The target is a Desulfobulbaceae protein annotated as containing a glycoside hydrolase family 13 N-terminal domain. The site spans several strands and two loops, with a hydrophobic patch alongside exposed arginines and acidic residues.

Target sequence: MKRVFCLCVGVTLLSGCASHSCRVEGGTLTLLLDRPGAAQVALAISLDRFTPRPAHRTSDAWAVSVPAGASFRYFYLVDNQVFLPDCRLREQDDFGAWNCVYEPEL

Starting binder, a 125-residue nanobody: EVQLVESGGGLVQPGGSLRLSCAASGFTVSTYRMAWFRQAPGKEREGVSGIIPIIDLPYYADSVKGRFTISSDNAKNTVYLQMNSLRPEDTAVYYCARPNEDSVFFKKPEDVDYWGKGTLVTVSS

Here is the predicted structure of the unmutated complex.
Amino acid sequence: MKRVFCLCVGVTLLSGCASHSCRVEGGTLTLLLDRPGAAQVALAISLDRFTPRPAHRTSDAWAVSVPAGASFRYFYLVDNQVFLPDCRLREQDDFGAWNCVYEPEL
Amino acid sequence: EVQLVESGGGLVQPGGSLRLSCAASGFTVSTYRMAWFRQAPGKEREGVSGIIPIIDLPYYADSVKGRFTISSDNAKNTVYLQMNSLRPEDTAVYYCARPNEDSVFFKKPEDVDYWGKGTLVTVSS
Repeated sequence: MKRVFCLCVGVTLLSGCASHSCRVEGGTLTLLLDRPGAAQVALAISLDRFTPRPAHRTSDAWAVSVPAGASFRYFYLVDNQVFLPDCRLREQDDFGAWNCVYEPEL
Repeated sequence: EVQLVESGGGLVQPGGSLRLSCAASGFTVSTYRMAWFRQAPGKEREGVSGIIPIIDLPYYADSVKGRFTISSDNAKNTVYLQMNSLRPEDTAVYYCARPNEDSVFFKKPEDVDYWGKGTLVTVSS
């Protein structure tokens, strides 16, 4: 199986690496998902029992902001279906489902 | 006061079906995660199924996947467990549970805030 680099998504690669990123500015974490074909995107995080947080479409991606500073598990809802992006940190829950993990940097 | 009241247990033959209900009061089911556990004689209480009702996202232990279906009726503030293709090893007391809101795990009994009193399911010829 080939490893793919996210920034090469448009060549011959089917990786989701370029489709997901995040940045922290001040006390705010902004998550970005590149799903141009989606009608709606929401973020579900463990901190509020996975209540959907609607993302808004920007020119480049779907964006959603949450407070930084606590660890949490997350996944996206893309058109009301669970979507697990190619996040760096992942953890399997006790039913065997995978979640992405956000850890604040030390 | 939070209460969870299970019903629908009983005696059923192998291959049969039962539907368990968990009527909740004192909170709104749709804003919490909910789970079913079971405890067979001589065994530890184990998580069977969970649901995140607000997004209708169900979870199943491998031993029941494809046979059991968890669902919620948010208007009735009730969670269901439809159990099909029942086997003798499904014999247990089944408990409705509301997991701790700070835990992402559904199957650890120590991470449960509220338990129902249980309903007995016996699968026997």

Nothing here comes from an experiment: every structure and outcome is computed. Numbering is sequential along each chain, not an antibody scheme. Substitutions are always in the binder, and each mutant is compared with the parent sequence, meaning the best design up to that point.

## Mutant 1: position 102

Checked in silico, aspartate 102 to tyrosine looks like a downgrade. Asp102, in CDR3, has no steady target contact, and the mutant cannot be placed on the target with confidence. The contacts don't explain the loss.

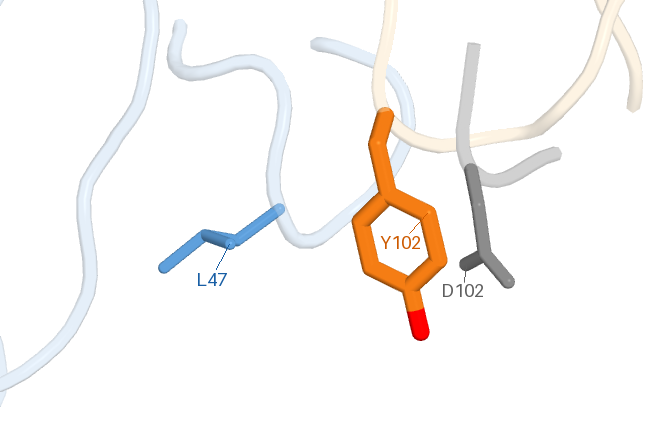
Aspartate 102 to tyrosine near target Leu47, with the old side chain gray, the new one orange and the target blue. Each close-up shows one of several predicted models, with close polar atoms joined by dashes; a bond that most other predictions lack is treated as absent in the text.

## Mutant 2: position 105

Put simply, phenylalanine 105 to serine is predicted to loosen binding. The CDR3 ring rests against target Asp93 and Asp94, and with serine no reliable complex emerges. A small polar group probably covers too little of that loop.

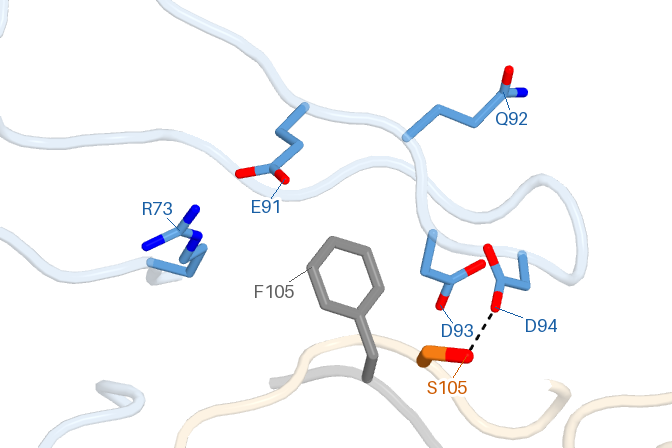
Phenylalanine 105 to serine, with target Arg73 and Glu91 through Asp94.

## Mutant 3: positions 31 and 32

With threonine 31 to lysine and tyrosine 32 to serine, predicted binding is looser than for the parent sequence. Both original CDR1 residues engage target Arg49, Thr31 by a backbone hydrogen bond and Tyr32 by packing. The mutant's placement is uncertain. Adding positive charge near an arginine could hurt, as could removing the ring.

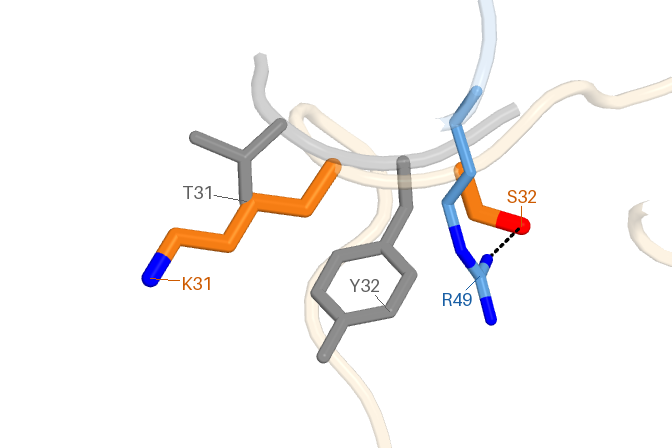
Threonine 31 to lysine and tyrosine 32 to serine, beside target Arg49.

## Mutant 4: positions 50, 52 and 59

Per the model, combining glycine 50 to arginine, isoleucine 52 to phenylalanine and tyrosine 59 to tryptophan probably lowers affinity sharply. In the parent's CDR2, Gly50 grazes target Phe95, Ile52 meets target Phe50, and Tyr59 lies against target Phe95 and Ala97. No convincing arrangement survives. Three larger side chains may overcrowd this hydrophobic surface, though none can be singled out.

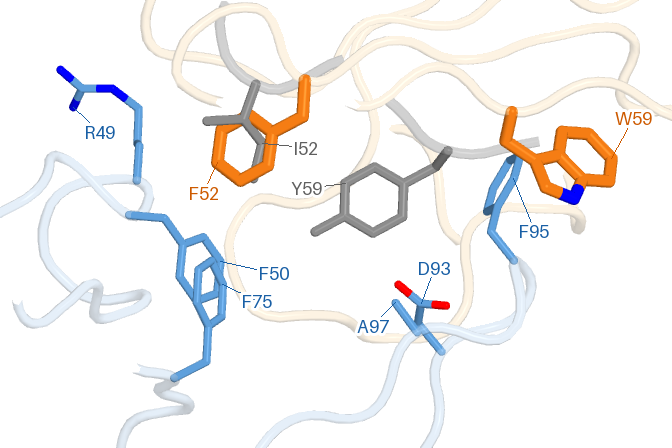
Tyrosine 59 to tryptophan and isoleucine 52 to phenylalanine, with target Phe50, Phe75, Phe95 and Ala97.

## Mutant 5: position 54

Isoleucine 54 to leucine comes out of the computation as a downgrade. Ile54, in CDR2, sits against target Thr51 and Pro52, whereas the leucine version finds no dependable fit. The two are similar in size and hydrophobicity, so the position of the branch seems to matter.

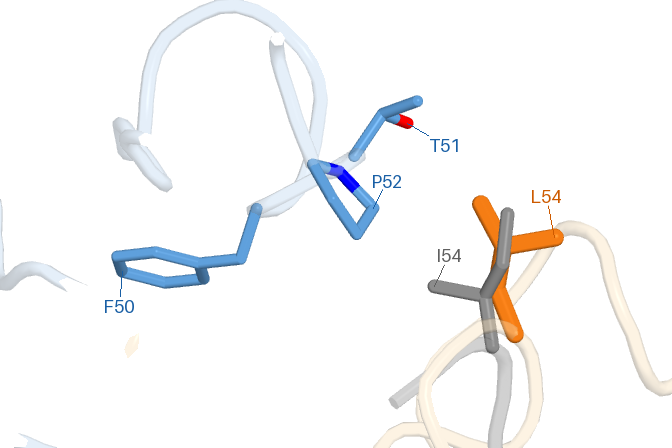
Isoleucine 54 to leucine, beside target Phe50, Thr51 and Pro52.

## Mutant 6: positions 101 and 104

In short, glutamate 101 to aspartate with valine 104 to proline is predicted to tighten binding. In CDR3, the shorter Asp101 keeps the packing and salt bridge with target Arg49. Pro104 retains valine's contact with target Arg73 and adds target Glu91, while binder Phe105 loses target Asp93. Proline may stiffen the loop in a useful shape, but its effect isn't isolated. Both substitutions carry forward.

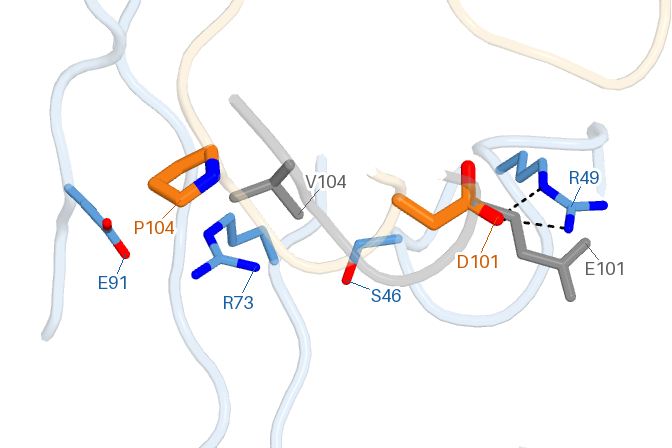
Valine 104 to proline and glutamate 101 to aspartate, with target Ser46, Arg49, Arg73 and Glu91.

## Mutant 7: position 103

Serine 103 to tyrosine is expected to bind far more loosely than the parent sequence. Ser103 has no stable target contact, yet the mutant lacks a well-defined binding mode. The contacts offer no reason; perhaps this part of CDR3 cannot accommodate a ring.

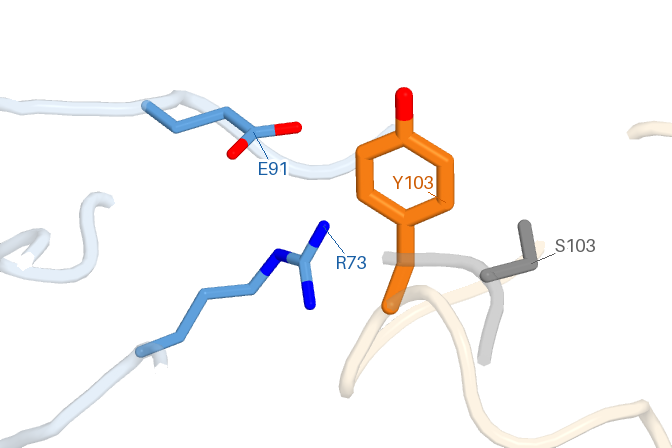
Serine 103 to tyrosine, overlaid on the parent's pose near target Arg73 and Glu91.

## Mutant 8: position 107

According to the model, lysine 107 to arginine probably boosts affinity. Either CDR3 residue packs against target Asp94 and Phe95 and hydrogen bonds to that aspartate, so the contacts don't explain the gain. Arginine's broad, flat charged group may suit this acidic and aromatic loop better. Arg107 joins the parent sequence.

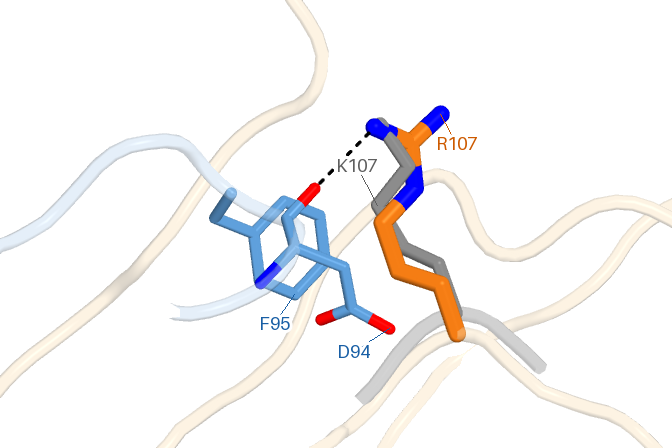
Lysine 107 to arginine, beside target Asp94 and Phe95.

## Mutant 9: positions 50, 105 and 106

Checked in silico, glycine 50 to alanine, phenylalanine 105 to tryptophan and phenylalanine 106 to methionine together look like an upgrade. Ala50 presses on target Phe95, which glycine only brushed, and Trp105 stays against target Asp94. Met106 keeps the backbone hydrogen bond to target Asp94 and the contact with target Phe95, and both it and binder Pro104 gain target Asp93. Binder Arg107 loses its bond to the backbone of target Asp94. Snugger packing around this loop plausibly outweighs that loss, and all three substitutions are kept.

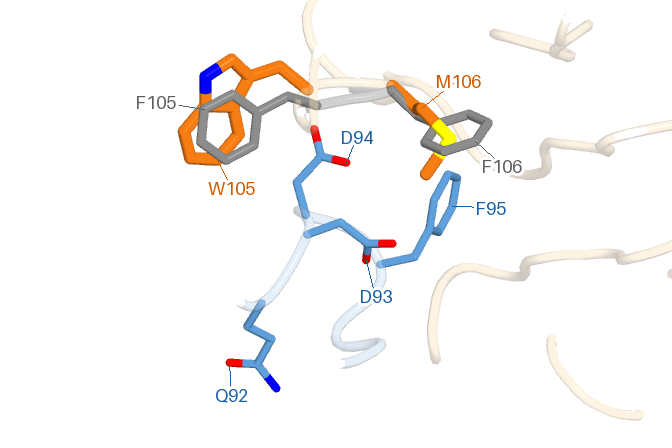
Phenylalanine 106 to methionine and phenylalanine 105 to tryptophan, with target Gln92 through Phe95.

## Mutant 10: positions 31, 32 and 54

Put simply, threonine 31 to valine, tyrosine 32 to glutamate and isoleucine 54 to methionine make modelled binding much weaker. The original residues hold target Arg49, Thr51 and Pro52, and the mutant has no trustworthy placement. Glutamate might attract the arginine, but any such benefit seems too small to offset changing both packing surfaces.

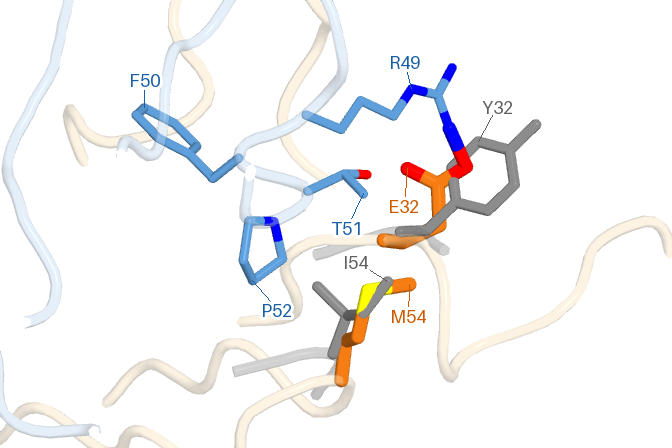
Isoleucine 54 to methionine and tyrosine 32 to glutamate, with target Arg49 through Pro52.

## Mutant 11: positions 54 and 106

Isoleucine 54 to arginine with methionine 106 to phenylalanine is predicted to be looser than the parent sequence. Arg54 still contacts target Thr51 and Pro52. Phe106 gives up target Asp93, while binder Arg107 regains its bond to the backbone of target Asp94. The cost could come from that lost packing or from putting charge in a hydrophobic position.

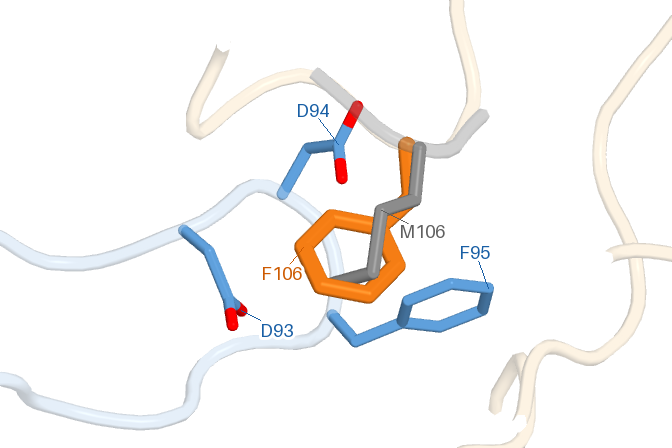
Methionine 106 to phenylalanine, beside target Asp93, Asp94 and Phe95.

## Mutant 12: positions 102 and 107

Per the model, aspartate 102 to tryptophan with arginine 107 to threonine probably cuts affinity severely. Asp102 only skims target Arg73, whereas Arg107 is closely engaged with target Asp94 and Phe95. No clear complex forms in the prediction. Threonine lacks arginine's reach and charge, and a bulky ring at 102 was already unfavorable in mutant 1, so both may contribute.

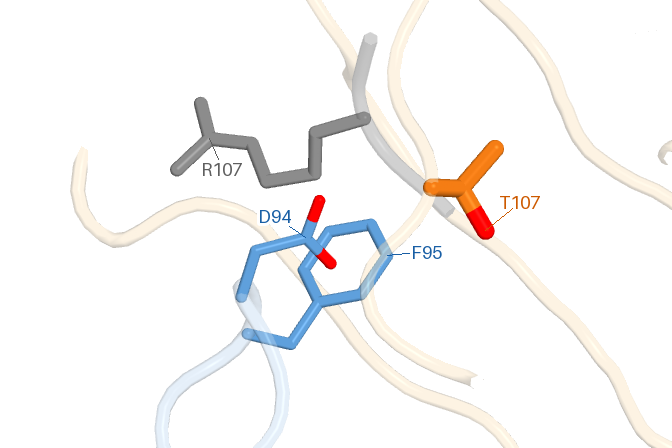
Arginine 107 to threonine, overlaid on the parent's pose beside target Asp94 and Phe95.

## Mutant 13: position 53

In silico, proline 53 to valine looks like an upgrade. Neither residue at this CDR2 position steadily touches the target, but contacts shift elsewhere. Binder Arg33 now packs against target Arg49 and is no longer close to the like charge of target Arg73. Binder Asp101 adds a backbone-to-backbone hydrogen bond with target Arg49, and binder Asp102 reaches target Leu47, while binder Pro104 and Met106 lose target Asp93. Removing proline's constraint may let the loops settle differently. Val53 carries forward.

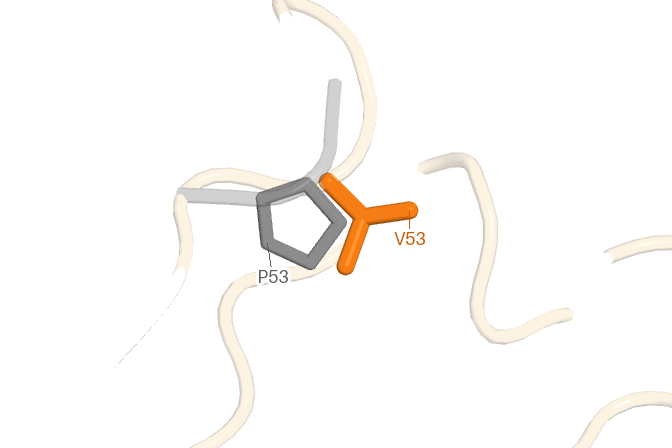
Proline 53 to valine, with no target residue near enough to draw.

## Mutant 14: position 54

Simply put, isoleucine 54 to glutamate is predicted to make the binder stick far less tightly. Isoleucine's packing against target Thr51 and Pro52 gives way to an unresolved binding mode. A carboxylate is probably a poor partner for proline's nonpolar ring and, like leucine, glutamate lacks isoleucine's branch next to the backbone.

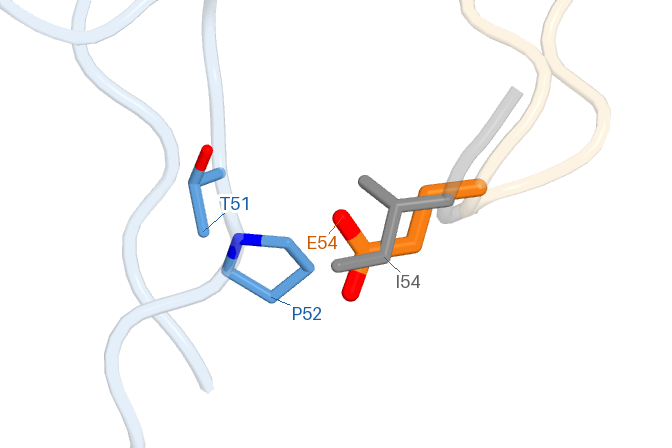
Isoleucine 54 to glutamate, beside target Thr51 and Pro52.

## Mutant 15: positions 50, 101 and 103

With alanine 50 to glutamate, aspartate 101 to tyrosine and serine 103 to glutamate, computed binding is far looser than the parent's. Glu50 still touches target Phe95 but brings negative charge near target Asp93. Tyr101 stays against target Arg49 without the salt bridge or backbone hydrogen bond, and Glu103 loses serine's faint contact with target Ser46. Elsewhere, packing grows at target Phe75 and Phe95 and shrinks at target Ser46, Leu47 and Arg49. Poorer charge pairing is a plausible cause.

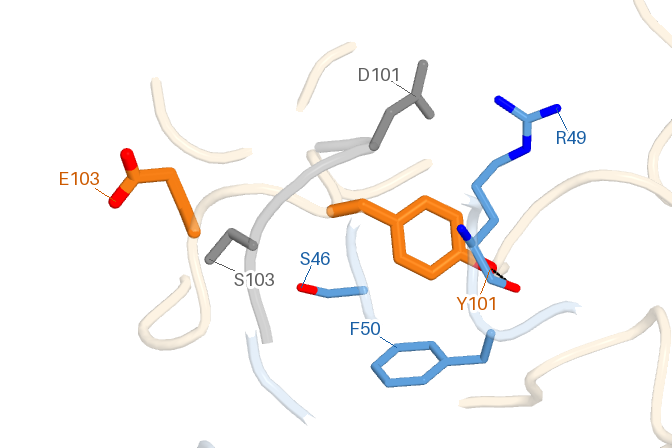
Aspartate 101 to tyrosine and serine 103 to glutamate near target Ser46, Arg49 and Phe50, with the parent overlaid on the mutant's pose.

## Mutant 16: positions 32, 50 and 104

The model suggests that tyrosine 32 to leucine, alanine 50 to methionine and proline 104 to isoleucine together lower affinity greatly. In the parent, Tyr32 meets target Arg49, Ala50 meets target Phe95, and Pro104 meets target Ser46 and Arg73. The mutant cannot be positioned reliably. All three replacements are hydrophobic, so that property alone appears insufficient.

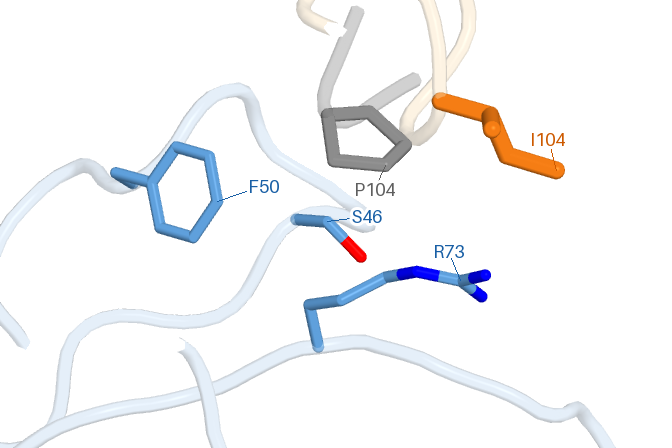
Proline 104 to isoleucine, with target Ser46, Phe50 and Arg73.

## Mutant 17: positions 54, 59 and 103

Checked computationally, isoleucine 54 to methionine, tyrosine 59 to leucine and serine 103 to aspartate look like a major downgrade. Ile54 packs against target Thr51 and Pro52, and Tyr59 against target Phe95 and Ala97, while Ser103 hardly reaches target Ser46. With no credible mutant complex to inspect, disrupted CDR2 packing is only a guess.

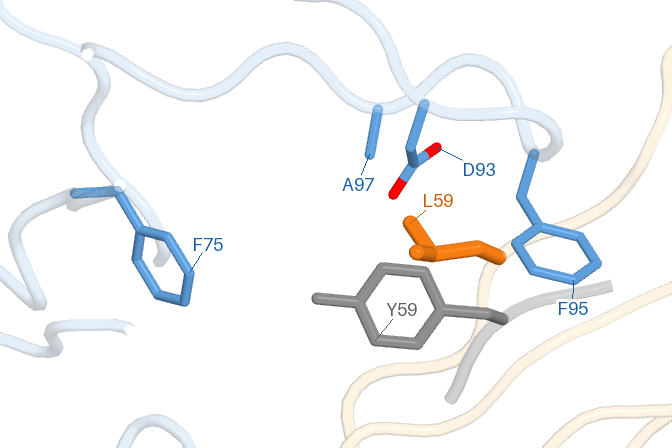
Tyrosine 59 to leucine, with target Phe75, Asp93, Phe95 and Ala97.

## Mutant 18: position 59

In plain terms, tyrosine 59 to glycine is expected to weaken binding. The ring's packing against target Phe95 and Ala97 dwindles to a glancing touch on the former, and binder Arg33 loses target Phe50. Tyrosine appears to supply useful coverage of this hydrophobic surface.

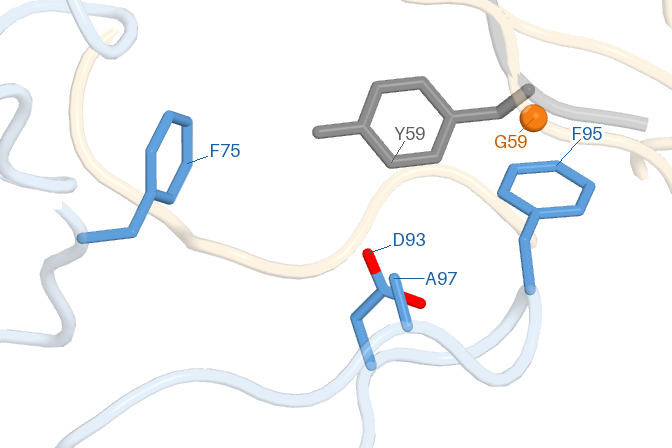
Tyrosine 59 to glycine, with target Phe75, Asp93, Phe95 and Ala97.

## What the target wants

The best design is mutant 13, predicted to be far better than the start and modelled with a confident interface. It carries Ala50, Val53, Asp101, Pro104, Trp105, Met106 and Arg107.

Final sequence: EVQLVESGGGLVQPGGSLRLSCAASGFTVSTYRMAWFRQAPGKEREGVSAIIVIIDLPYYADSVKGRFTISSDNAKNTVYLQMNSLRPEDTAVYYCARPNDDSPWMRKPEDVDYWGKGTLVTVSS

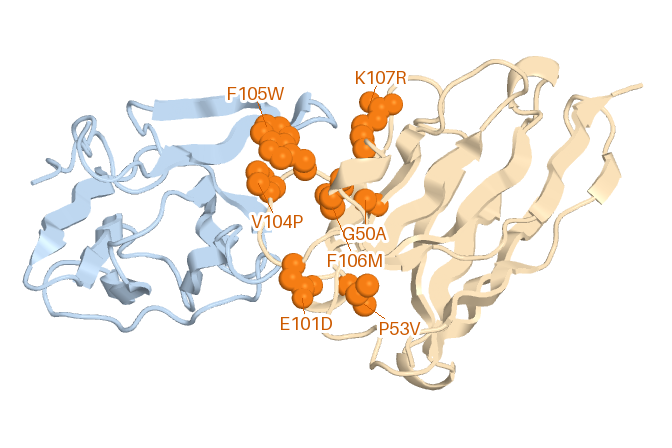
The final complex, with the target pale blue, the binder pale orange and side chains that differ from the start as orange spheres.

The predictions favor a binder that grips both target loops. Around target Arg49, that means a salt-bridging acid at binder position 101, packing from Tyr32 and Arg33, and a backbone hydrogen bond from Thr31. Around target Asp94 and Phe95, it means a large aromatic at binder position 105, a hydrophobic residue at 106 and arginine at 107.

On the hydrophobic patch, the predictions favor keeping binder Ile54 and Tyr59, with a small residue at 50. Binder Ile52, Ile55 and Leu57 cover target Phe50, Phe75, Leu77 and Val82, though none is tested alone. Of the retained substitutions, only Arg107 and the noncontacting Val53 earn individual credit; the rest arrive in groups.

The predictions argue against bulky rings at binder positions 102 and 103, replacing Ile54 even with leucine, and stripping the rings from 59 or 105. More tentatively, they disfavor placing like charges beside target Arg49 or Asp93.